Q: The target is a type II toxin-antitoxin system RelE/ParE family toxin from Actinomycetota.

Target sequence: MEEPARRRPHGHDPPVGWTQAIYYRDADGVEPVDVFIDELDSALAAAKIDDAIEEHLNGQPEDAPPPPFPITSQIEGPLRELRVRFARTHYRVLYQRSHNLIVLLHAFEKRTGQVSEQDKTTAKDRMADYLEAMNATPKRKPRAAGHDAPPKTRSVER

Starting binder: NMTKEELERMIKILEDMIEELEIILGEMEKEGKTGTEEFKTLLSILIMLKMILKAVKREAAQQ

In silico complex, binder last:
Amino acid sequence: MEEPARRRPHGHDPPVGWTQAIYYRDADGVEPVDVFIDELDSALAAAKIDDAIEEHLNGQPEDAPPPPFPITSQIEGPLRELRVRFARTHYRVLYQRSHNLIVLLHAFEKRTGQVSEQDKTTAKDRMADYLEAMNATPKRKPRAAGHDAPPKTRSVER
Amino acid sequence: NMTKEELERMIKILEDMIEELEIILGEMEKEGKTGTEEFKTLLSILIMLKMILKAVKREAAQQ
């Protein structure tokens, strides 16, 4: 039996149908985007990525257009990127919409040039896995991303 | 009374200052200095600059 997701405030008690970023989670329970952020050498960089997810991807009207370039841009078809810079390092979080959910699929430090075919394939494969898992019984329960409850784990204040 | 051009110049200055503070704070992280008063002060300045940048960008978009 699938437990209903507990509806929690996201800093702004948004009405039904507002966007919420979630971490893609594979069959082993690994959340690659969360792992990427958590393993960054800089807690400040990690916090900035979390802030960008919360500010730009969470709590938006479901029918609103995506945030404009340079905040986000289209990669290919429904696949999009969130763009974050900390110091001189450029980060990308590849994501795709599924109704009001924004599935965070793949994160990396962008070196030069365009997003690689390997990065695109990784994200597309994960989105396909996500959709298959959501059609399965039992469903894999998504975990909210950004500054939602639970408390942030990447604050630089101690 | 600020023109769009003046606001865009402010945005560039603020972005440069934020980048430099991020570089400094990032180096302090690597050195294990996140508990120092210097780090806390610089972090507070960074937060303030980000707030100012957001306000200036909002004003520029309304021009």

A: All structures and changes in binding described here are computed predictions, not measurements.

Q: What does I23K do in the binder's first helix?

A: Predicted affinity decreases sharply. Binder I23 packs against the target's loop residues A87 and R88, and with lysine there is no reliable pose. A positive charge probably sits poorly beside that arginine.

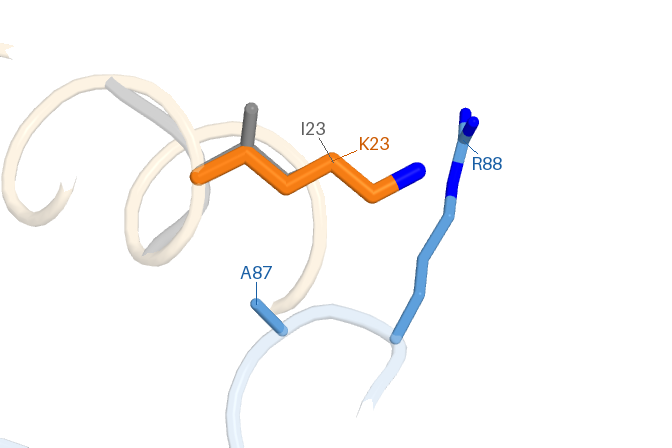
I23K overlaid on the earlier pose near target A87 and R88, with the old side chain gray, the new one orange and target residues blue. The close-ups each come from a single predicted structure, whose polar contacts are dashed; the discussion ignores those that don't recur across predictions.

Q: And E19F with E20D, in the same helix?

A: The modelled interaction gets stronger, and this becomes the working design. Binder E19 forms salt bridges with target R85 and R88 and touches A87, whereas F19 packs against all three. E20 also pairs with R88, but the shorter D20 has no lasting contact. An aromatic ring lying against arginines may outweigh the lost bridges, though neither mutation is tested alone.

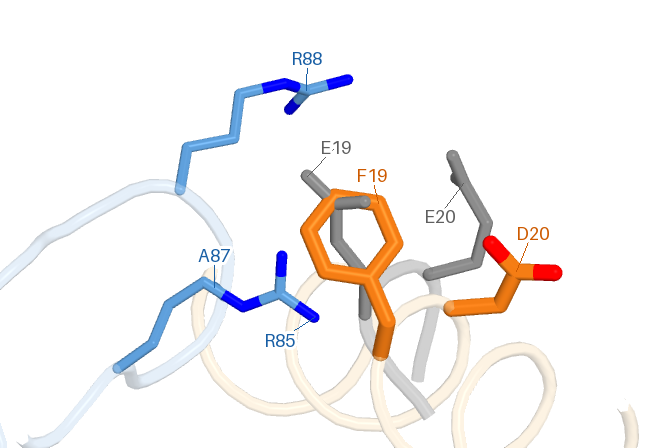
E19F and E20D with target R85, A87 and R88.

Q: How does I23T fare?

A: It comes out behind in the prediction. Threonine only grazes target A87 and loses R88, suggesting it is too small and polar to replace isoleucine.

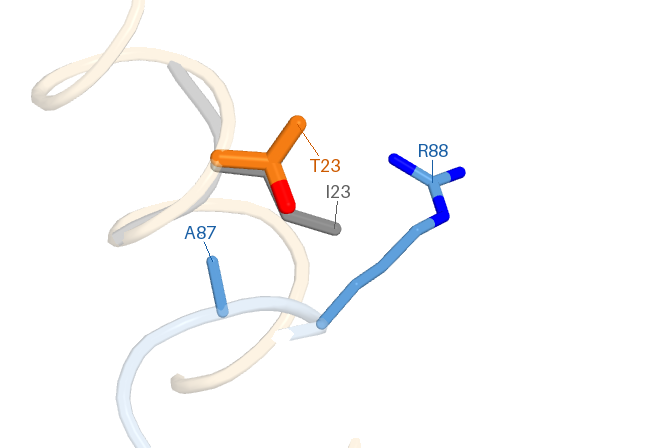
I23T with target A87 and R88.

Q: What about I23H?

A: This candidate is far inferior by the score, with no trustworthy placement on the target. A flat, polar ring seems a poor substitute for isoleucine's hydrophobic branch against target A87 and R88.

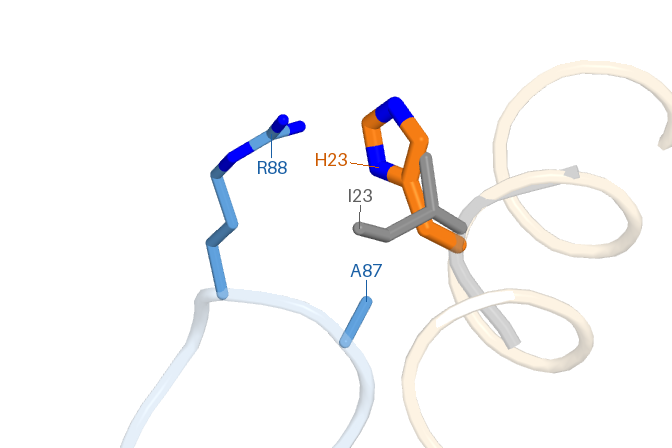
I23H superimposed on the earlier pose, beside target A87 and R88.

Q: What happens with L25M and E29Y, both in the first helix?

A: The pair is predicted to be strongly deleterious, and the pose becomes uncertain. Binder L25 just brushes target L44. E29 does more, packing on target S42 and L44 and hydrogen-bonding to S42 and the backbone of A43 and L44. Tyrosine probably cannot reproduce those bonds, but methionine may share the blame.

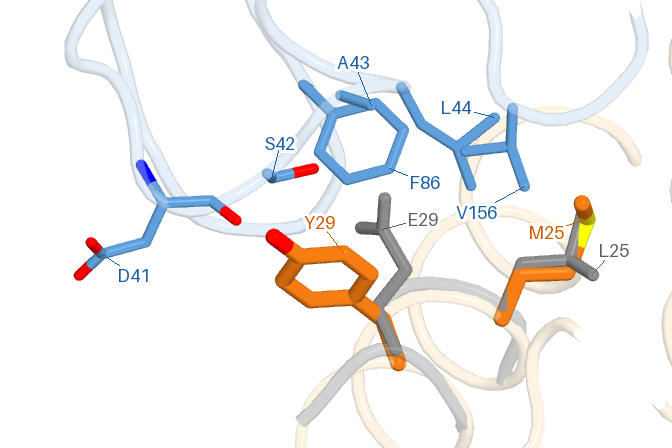
E29Y and L25M on the earlier pose, with target D41, S42, A43, L44, F86 and V156.

Q: And I23L together with E29I?

A: The modelled interaction gets much weaker, leaving no dependable pose. An isoleucine side chain cannot make the hydrogen bonds of binder E29, while leucine changes the shape offered to target A87 and R88. Their effects cannot be separated.

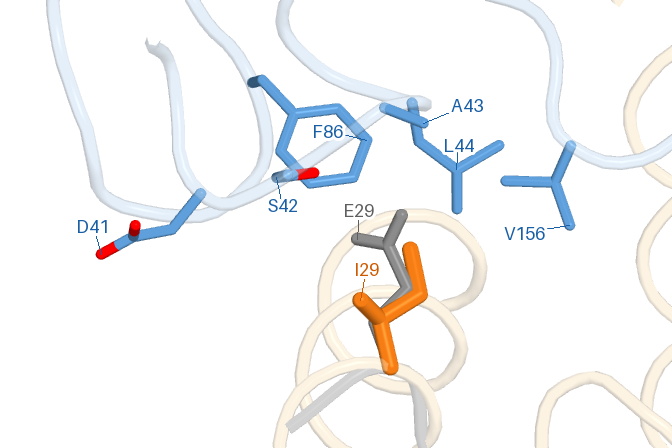
E29I on the earlier pose, with target D41, S42, A43, L44, F86 and V156.

Q: What does K50N do in the binder's second helix?

A: Predicted affinity increases, so N50 joins F19 and D20 in the working design. Binder K50 lies at the fringe of target K48, and asparagine makes no steady contact. The gain plausibly comes from removing repulsion between two positive charges.

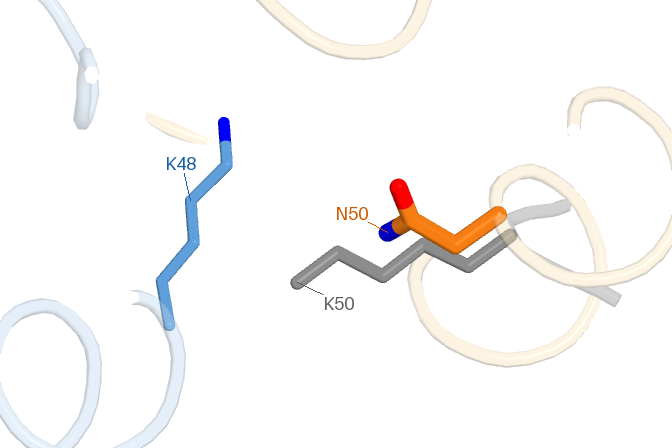
K50N with target K48.

Q: How about L43A and I45T in that helix?

A: Together they are predicted to be neutral, and they are not kept. Alanine gives up binder L43's packing on target V156, while position 45 has no regular contact either way. The V156 contact therefore looks dispensable.

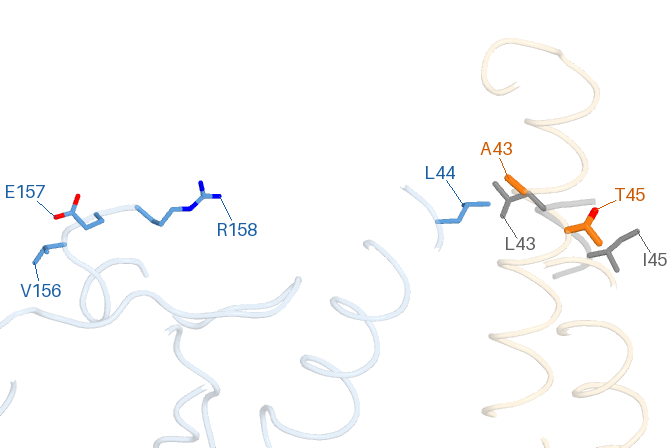
L43A and I45T with target L44, V156, E157 and R158.

Q: What follows from E29K?

A: The candidate falls far behind in the prediction and has no convincing pose. Binder E29 caps the start of the target helix at A43 and L44, where exposed backbone NH groups favor a negative hydrogen-bond acceptor. Lysine is a positive donor, a likely mismatch.

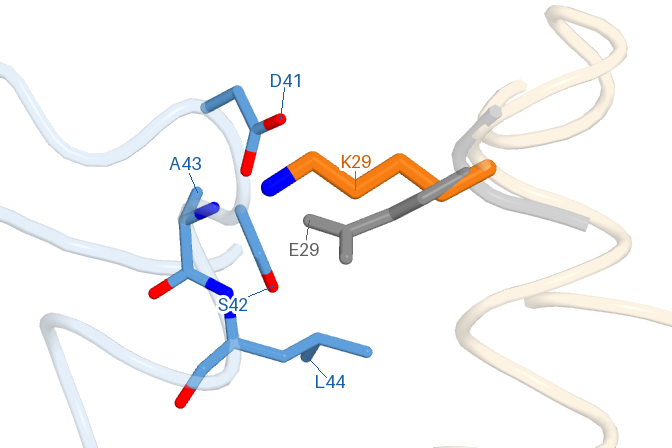
E29K overlaid on the earlier pose, with target D41, S42, A43 and L44.

Q: And E22Y, in the first helix?

A: Predicted affinity drops steeply, and the binder cannot be placed reliably. Its E22 forms a salt bridge with target K48, packs against K48, F86 and A87, and hydrogen-bonds to the A87 backbone. Tyrosine lacks the charge and may be too bulky there.

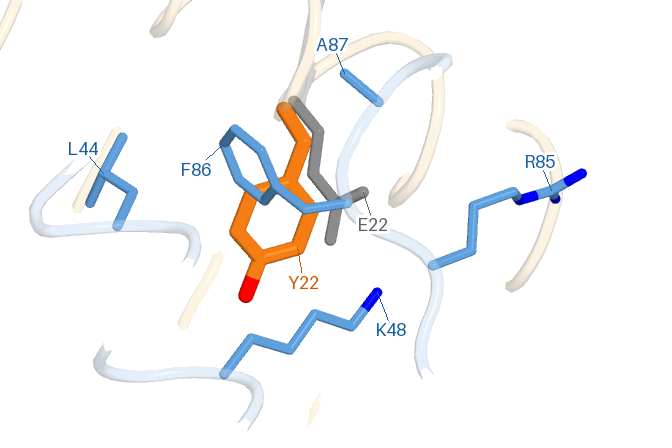
E22Y on the earlier pose, with target L44, K48, R85, F86 and A87.

Q: What is the effect of L25K?

A: By the score it is greatly inferior, with no well-defined pose. Binder L25's faint contact with target L44 does not explain so large a loss. Lysine might disturb the binder's own packing or bring charge too near a hydrophobic patch.

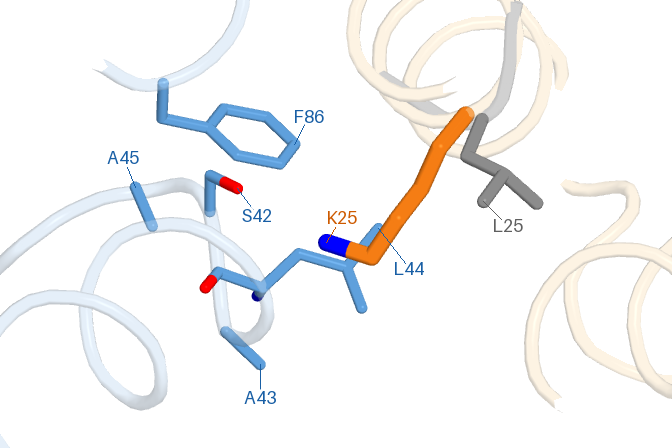
L25K on the earlier pose, with target S42, A43, L44, A45 and F86.

Q: How does F39L compare, in the second helix?

A: The modelled interaction gets weaker. Binder F39 rests against target L44, and leucine loses that contact, probably because it lacks the ring's reach.

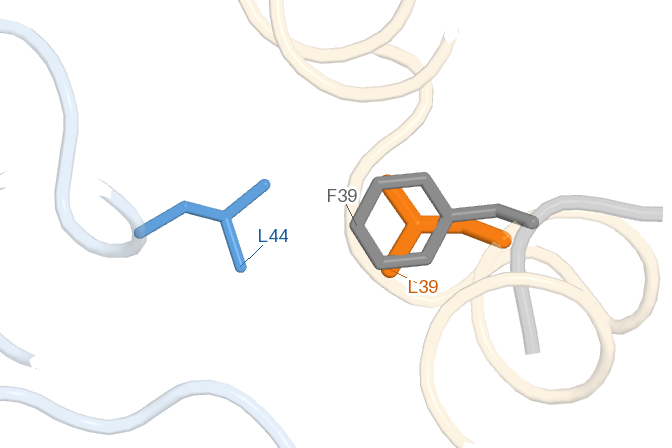
F39L with target L44.

Q: What about E29L with F39Y?

A: This combination is predicted to be highly deleterious. Binder L29 still packs on target S42, but loses the hydrogen bonds and the contact with L44. Y39 hardly reaches target L44 either, so both mutations may contribute.

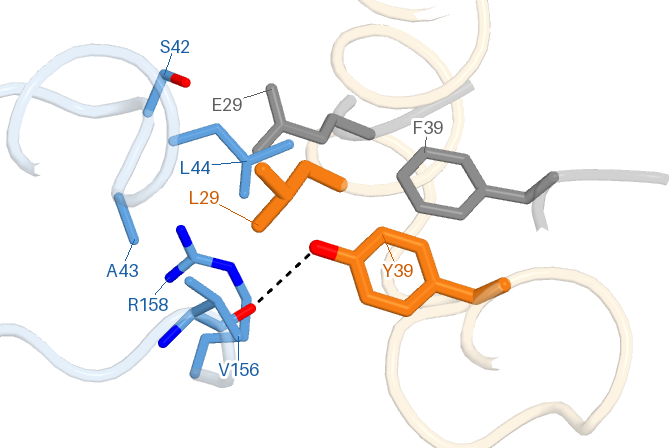
E29L and F39Y with target S42, A43, L44, V156 and R158.

Q: And S44W in the binder's second helix?

A: Predicted affinity is essentially unchanged, and serine stays. Neither side chain touches the target consistently, so the added bulk apparently finds nothing to pack against.

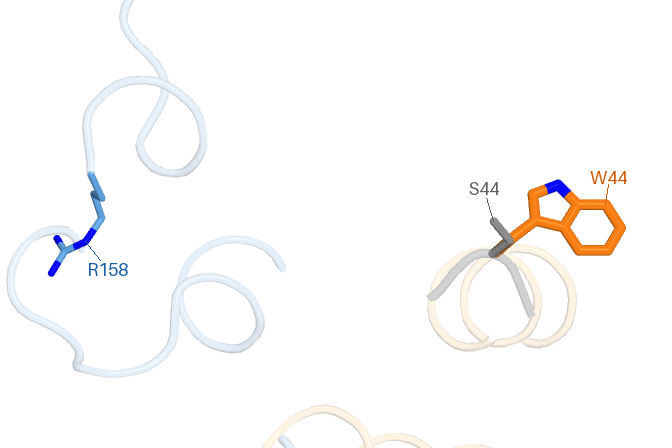
S44W with target R158.

Q: What do E22Q and K54R do?

A: They come out far behind in the prediction. Binder Q22 keeps the packing on target F86 and A87 and the backbone hydrogen bond, but loses K48 and its salt bridge. In the second helix, position 54 only skims target E55 as either residue. The lost charge at 22 is the likelier cause, though it is not isolated.

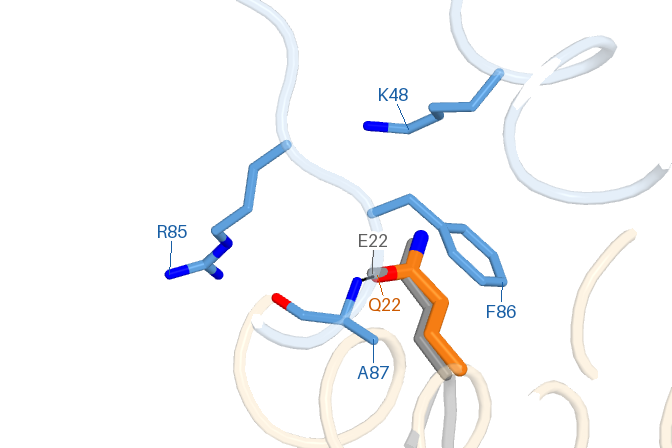
E22Q with target K48, R85, F86 and A87.

Q: And E29Q with S44N?

A: The modelled interaction weakens greatly. Binder Q29 hydrogen-bonds to the backbone of target D41, giving up the contacts with S42, A43 and L44. Binder position 44 still has no steady partner, which suggests that even glutamate's closest neutral relative cannot stand in at 29.

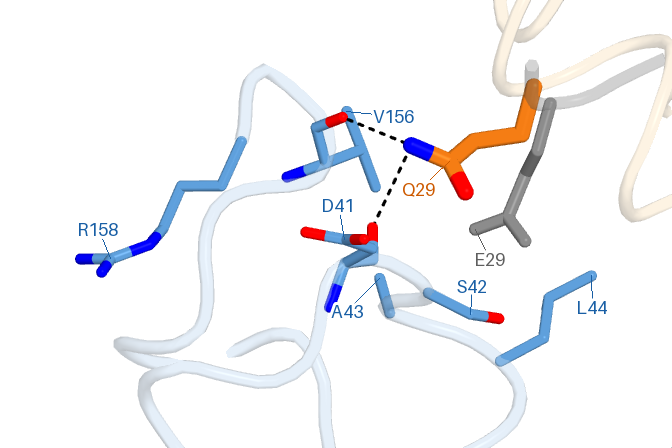
E29Q with target D41, S42, A43, L44, V156 and R158.

Q: Which design is best overall?

A: The working design with E19F, E20D and K50N is far superior to the start by the score, and its interface is predicted with confidence.

Final binder: NMTKEELERMIKILEDMIFDLEIILGEMEKEGKTGTEEFKTLLSILIMLNMILKAVKREAAQQ

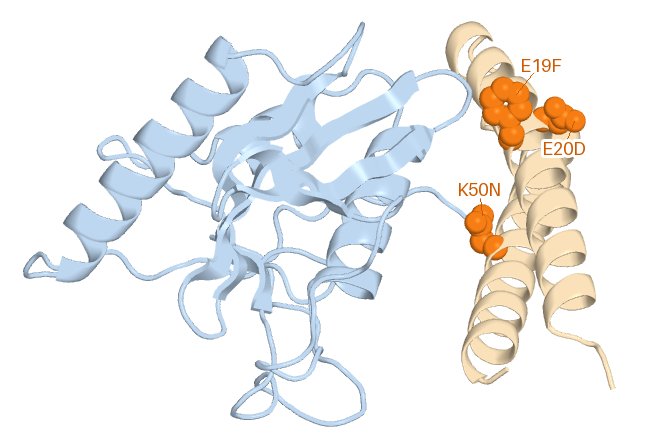
The final complex, with the target pale blue, the binder pale orange and side chains that differ from the start as orange spheres.

Q: What does this target want from a binder?

A: The predictions favor two glutamates on the binder's first helix: E22 to pair with target K48 and bond to the A87 backbone, and E29 to cap the target helix beside S42. Every candidate replacing either fares much worse, even with glutamine.

They also favor hydrophobic packing, with binder I23 and F19 (introduced alongside D20) against target A87 and R88, and binder F39 against target L44. Leucine is best kept at binder position 25 despite its light contact, while binder positions 43 to 45 appear tolerant.

The things to avoid are polar side chains at 23, a smaller one at 39, and lysine at 23, 25 or 29. At 50, near target K48, neutral asparagine is favored over a positive charge.